# Nanobody design against a YybH family protein

The target is a YybH family protein from Aromatoleum evansii.

Target sequence: MNKPVYTTALEAEAAFYDALARSDLDAMMQVWSEDDEVVCIHPDGARIVGLRAVHESWRQLFAGGTRLAVSVSQRIVAGNSLLATHNVIEHVALPGDERIAPPMIATNIYASGPRGWKMIMHHASPALETQHAVTHDGPRIVH

Starting nanobody, numbered sequentially along the chain: EVQLVESGGGLVQAGGSLRLSCVASGITAKYSRLAWYRQPPGNERDWVATIVAWYKFYADSVKGRFTVSRDNAKNTLYLQMNSLEPEDTATYYCWDDTNKIWGQGTLVTVSS

Every structure and binding outcome here comes from computation, and none from experiment.

## The CDR1 and CDR2 loops

Q: Consider K30F+F57L. Does it raise, lower or preserve predicted binding?

A: It lowers it sharply. In the starting nanobody, K30 of CDR1 grazes target D44, while F57 of CDR2 lies against target V92, A93, L94, I100 and A101. The variant cannot be placed reliably on the target, so contacts cannot show which change is responsible.

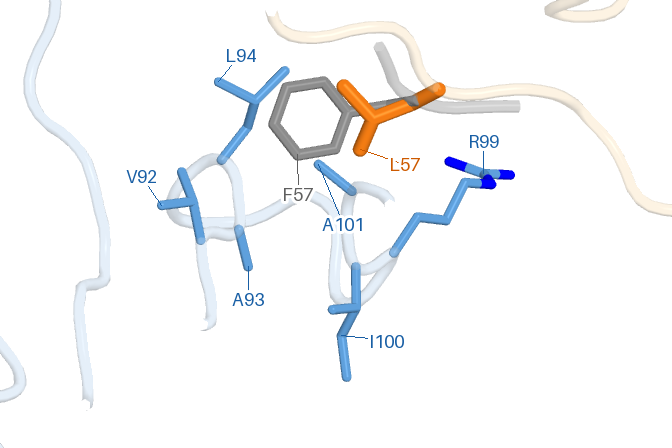
F57L near target V92, L94 and I100, with the old side chain gray, the new one orange and target residues blue. Throughout, dashed lines are the polar contacts of just the one model drawn; the description keeps to bonds found in a majority of the models.

Q: Does A29P+R33L weaken or strengthen predicted binding?

A: It strengthens it, and this variant becomes the running best. A29 had no stable contact, whereas P29 brushes target A63 and G64. R33 rested on target L94; L33 lightly touches that residue and T66. Binder Y31 loses its hydrogen bond to target Q60. Proline may stiffen CDR1 and leucine may suit the nonpolar surroundings, but their effects are not separated.

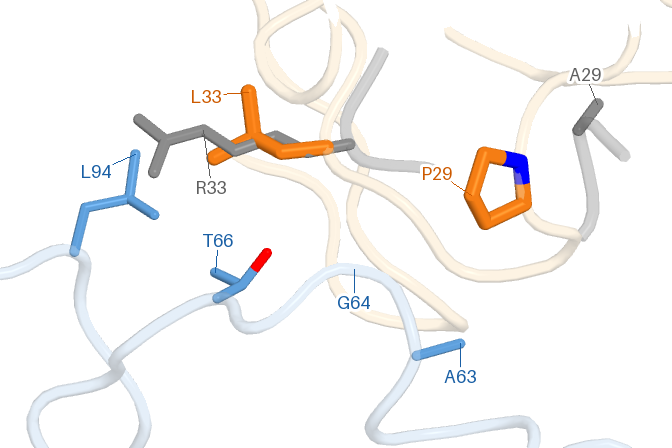
A29P+R33L with target A63, G64, T66 and L94.

## Position 55 and the CDR1 contacts

Q: Should I prioritize P29S+Y55F?

A: No, predicted binding falls steeply. S29 gives up proline's light touch on target A63 and G64, while F55 keeps tyrosine's contacts with target L68, V92, A101 and M104. So small a difference hardly explains the drop; either the proline's rigidity or the tyrosine's hydroxyl could matter.

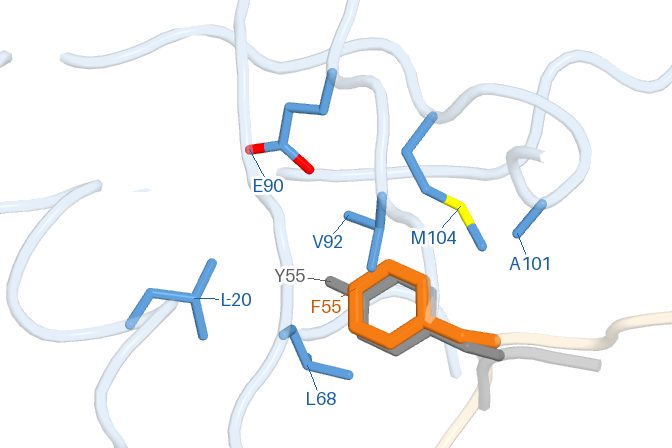
Y55F with target L68, V92, A101 and M104.

Q: Consider Y55I+Y58F in CDR2. What happens to predicted binding?

A: It falls. Of Y55's partners on the target, I55 retains only V92, and binder W54 loses target M104. F58 also drops Y58's faint contact with target R99. Isoleucine probably lacks the reach to cover this hydrophobic patch, though it is not tested alone.

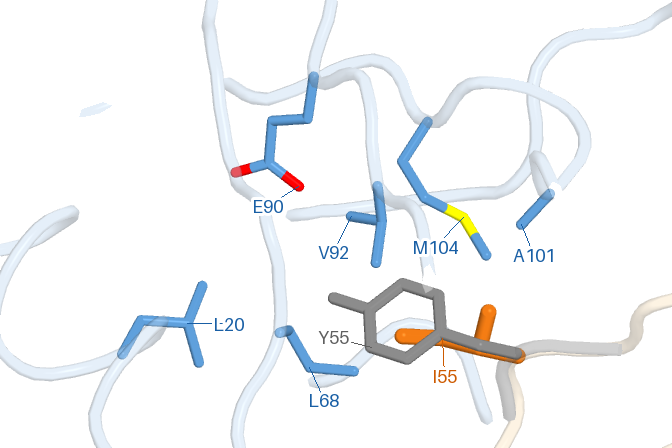
Y55I with target L68, V92, A101 and M104.

Q: Does K30R+Y31T weaken or strengthen modelled binding?

A: It weakens it. R30 skims target Q60 just as K30 did. Y31 lay against target Q60 and L61; T31 keeps L61 and hydrogen-bonds to the backbone of target L61 and G64. The new bonds may not repay the loss of the broad ring, although R30 could also contribute.

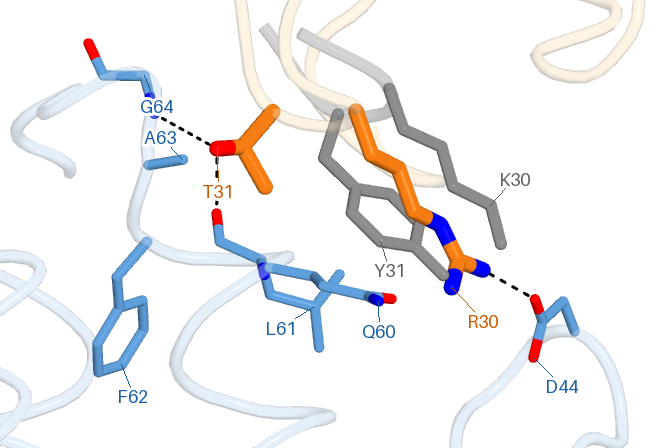
K30R+Y31T near target Q60, L61 and G64.

Q: Should I prioritize L33I?

A: No, binding is expected to fall. L33 lightly touched target T66 and L94, whereas I33 presses on T66 alone. These side chains are equal in size and similarly nonpolar, so shape is the likely cause: isoleucine branches closer to the backbone.

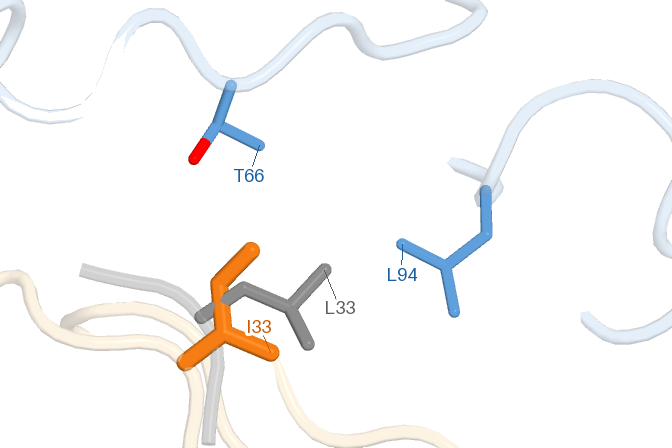
L33I with target T66 and L94.

Q: Consider Y55L+Y58F. Does it raise, lower or preserve predicted binding?

A: It lowers it. L55 holds target V92 and A101 but lets go of L68 and M104, and F58 again misses target R99. Leucine keeps more of the patch than isoleucine did, yet still seems a poor stand-in for tyrosine.

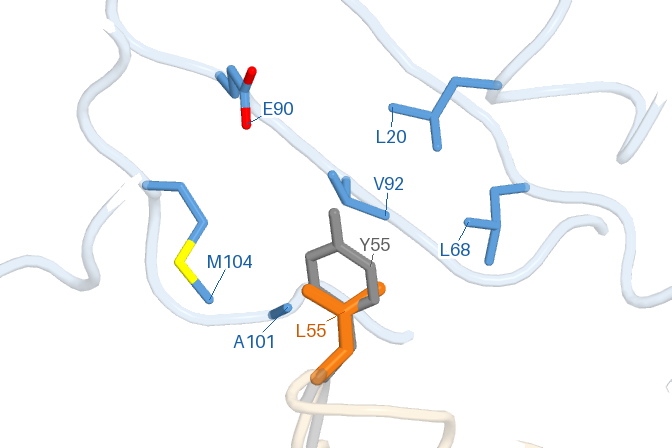
Y55L with target L68, V92, A101 and M104.

Q: Does Y55V+Y58F weaken or strengthen computed binding?

A: It weakens it. V55 reaches only target V92, binder W54 loses target M104, and F58 has no stable contact. Every aliphatic replacement for Y55 covers less of the target, but each comes with Y58F, so the cause remains an inference.

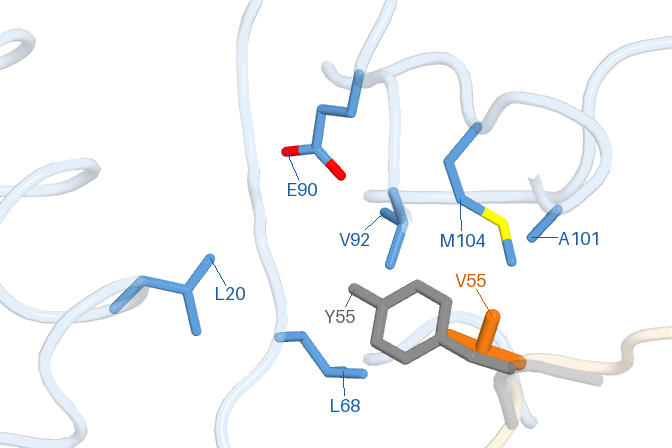
Y55V with target L68, V92, A101 and M104.

Q: Should I prioritize Y31L+F57I?

A: No, predicted binding drops substantially. L31 trades target Q60 for F62, keeps L61 and forms backbone hydrogen bonds with target L61 and T66. I57 retains target L94 and A101 and adds R99, but loses V92, A93 and I100.

Binder K30 gains target L61, while binder V52, W54 and Y55 lose target T66, D44 and L68, respectively. The gains in CDR1 may come at the cost of how CDR2 sits.

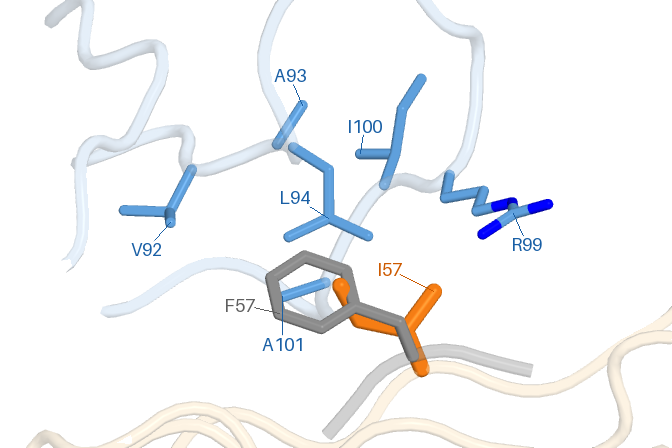
F57I with target V92, A93, L94, R99, I100 and A101.

## Around positions 52 and 54

Q: Consider S32N+V52L. Does it raise, lower or preserve predicted binding?

A: It raises it, and both changes join A29P+R33L in the running best. Neither serine nor asparagine at CDR1 position 32 makes a stable target contact. In CDR2, L52 keeps valine's contact with target T66 and extends to L68. That added hydrophobic reach is a plausible reason, though N32 could help indirectly.

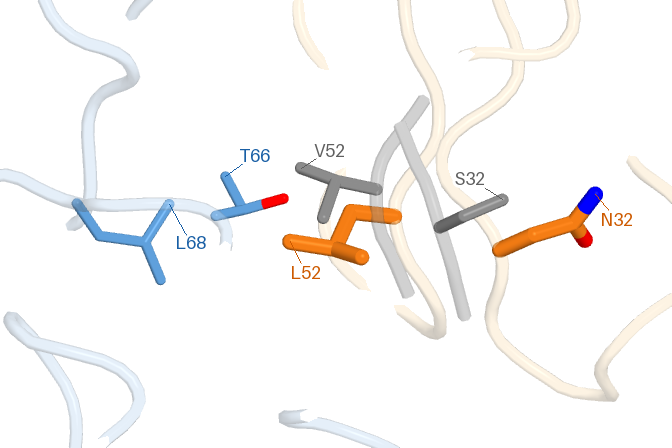
S32N+V52L with target T66 and L68.

Q: Does L52P+K56Y weaken or strengthen modelled binding?

A: It weakens it greatly. L52 sat against target T66 and L68, and K56 grazed target I100, A101 and P102. The variant has no dependable bound structure. Proline could distort CDR2, or tyrosine could crowd the target's loop.

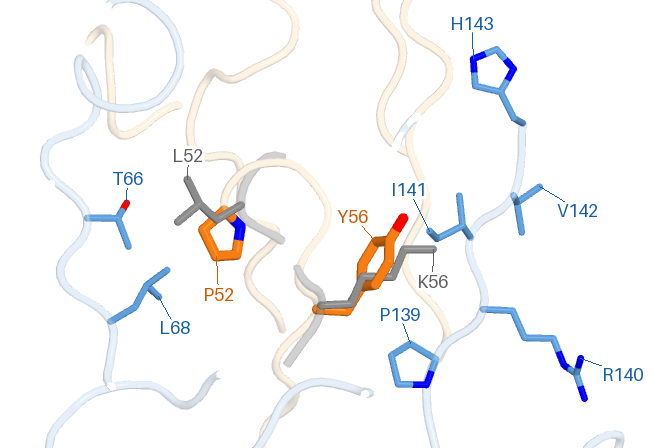
L52P+K56Y with target T66, L68 and P139 through H143.

Q: Should I prioritize W54M+Y55H?

A: No, expected binding falls a long way. W54 spanned target H42, P43, D44, L61 and M104, with Y55 beside it on target V92, A101 and M104. The variant's position on the target is uncertain. Flexible methionine and smaller, more polar histidine probably cannot replace this broad aromatic surface.

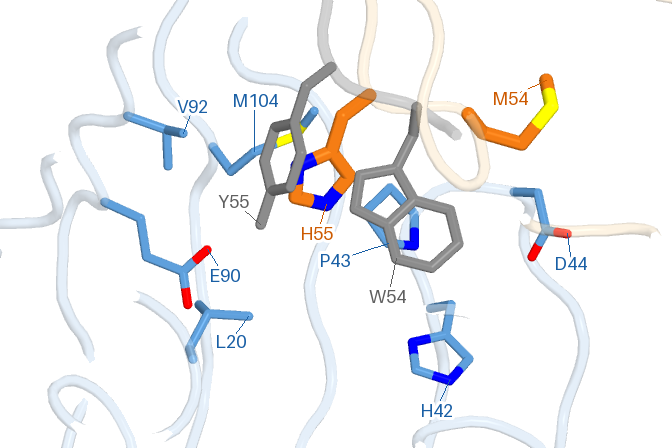
W54M+Y55H near target H42, P43, D44, V92 and M104.

Q: Consider L33R+W54F. What happens to predicted binding?

A: It falls sharply. R33 settles against target L94, replacing leucine's light contacts with T66 and L94. F54 keeps tryptophan's partners except target M104, and the nanobody shifts on the target. The smaller ring, the restored charge or both may be responsible.

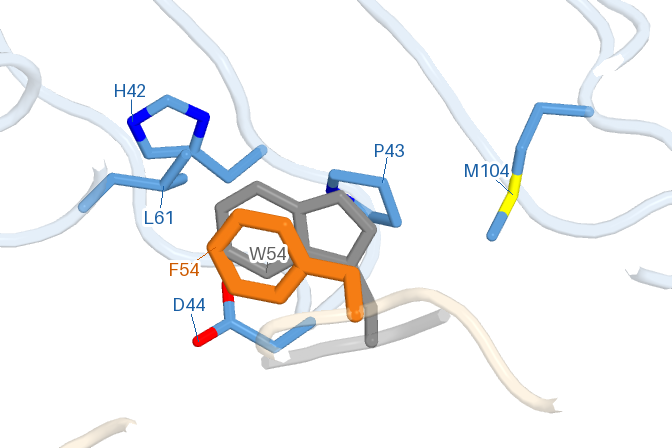
W54F with target H42, P43, D44, L61 and M104.

## The flanks of CDR2

Q: Does Y58G weaken or strengthen computed binding?

A: Neither; it stays about level, and the running best keeps Y58. Here the tyrosine only brushes target E98, and glycine has no stable contact. This ring appears dispensable, which suggests that position 55 drove the earlier losses involving Y58F.

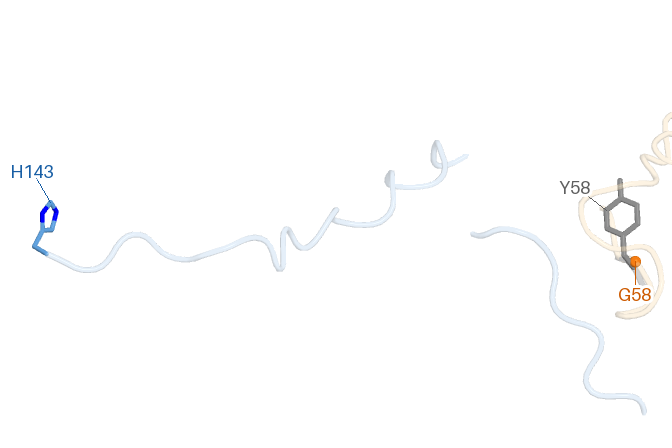
Y58G with target H143.

Q: Should I prioritize F57V?

A: Yes, predicted binding rises, and the change is carried into the running best. V57 gives up target V92 and A93 but keeps L94, R99, I100 and A101. In CDR1, P29 now sits firmly against target A63 and G64, and K30 hydrogen-bonds to target Q60.

The smaller side chain may let the whole nanobody settle closer. Leucine and isoleucine at 57 appeared only alongside other changes, in earlier backgrounds, so those losses do not show that a ring is needed.

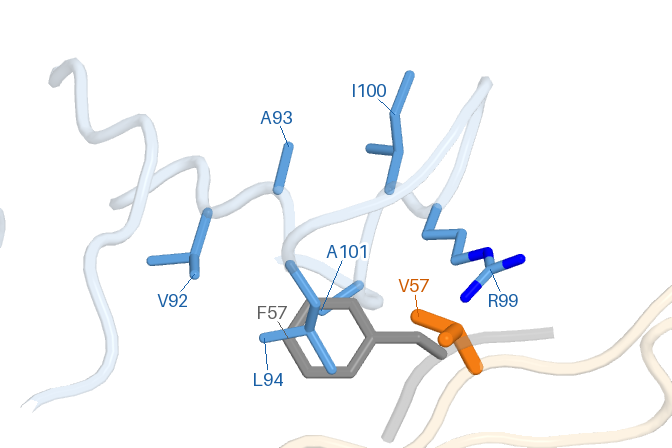
F57V with target V92, A93, L94, R99, I100 and A101.

Q: Consider L52P alone. Does it raise, lower or preserve predicted binding?

A: It lowers it sharply. P52 keeps target T66 and L94 but loses L68. Binder P29 also loses its hold on target A63 and G64, and binder L33 on target P95. Proline's short reach and constrained backbone probably disturb how both loops sit, which could also account for L52P+K56Y.

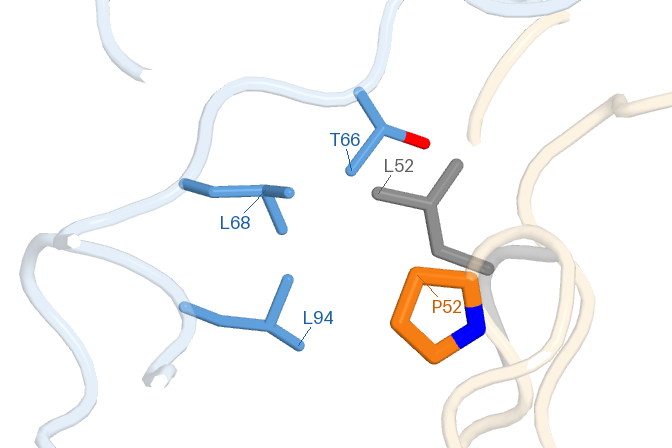
L52P with target T66, L68 and L94.

## The whole interface

The best design carries A29P+S32N+R33L+V52L+F57V. It has a confidently modelled interface and is predicted to bind far better than the start.

Final sequence: EVQLVESGGGLVQAGGSLRLSCVASGITPKYNLLAWYRQPPGNERDWVATILAWYKVYADSVKGRFTVSRDNAKNTLYLQMNSLEPEDTATYYCWDDTNKIWGQGTLVTVSS

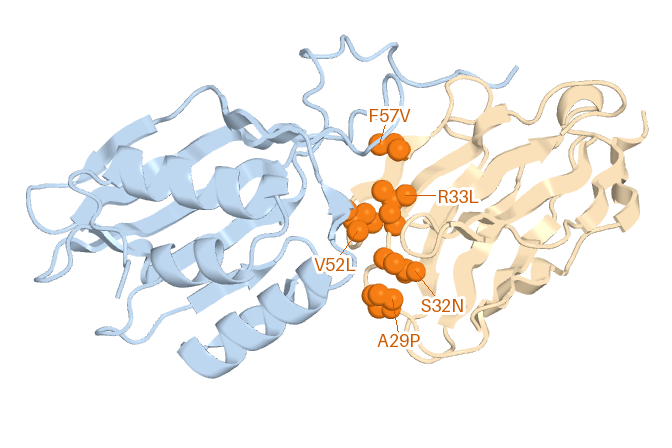
The final complex, with the target pale blue, the binder pale orange and side chains that differ from the start as orange spheres.

The predictions favor a largely hydrophobic CDR2 with large aromatics at its center: W54 across target H42, P43, D44, L61 and M104, and Y55 on target V92, L94, A101 and M104. Beside them, they favor a leucine at 52 that reaches target T66, L68 and L94, and a compact valine at 57 against target L94 and R99 through A101. Binder position 58 appears to need no large side chain.

In CDR1, the favored arrangement puts P29 against target A63 and G64, K30 in a hydrogen bond with target Q60, the Y31 ring on target Q60 and L61, and L33 on target P95. Binder W47, T50 and T98 add contacts with target R99, L94 and G64, respectively, but are never varied.

The clearest things to avoid, according to the predictions, are proline at binder position 52 and isoleucine at 33, each tested alone. Smaller residues at 31, 54 and 55 are also disfavored, though only as part of paired changes.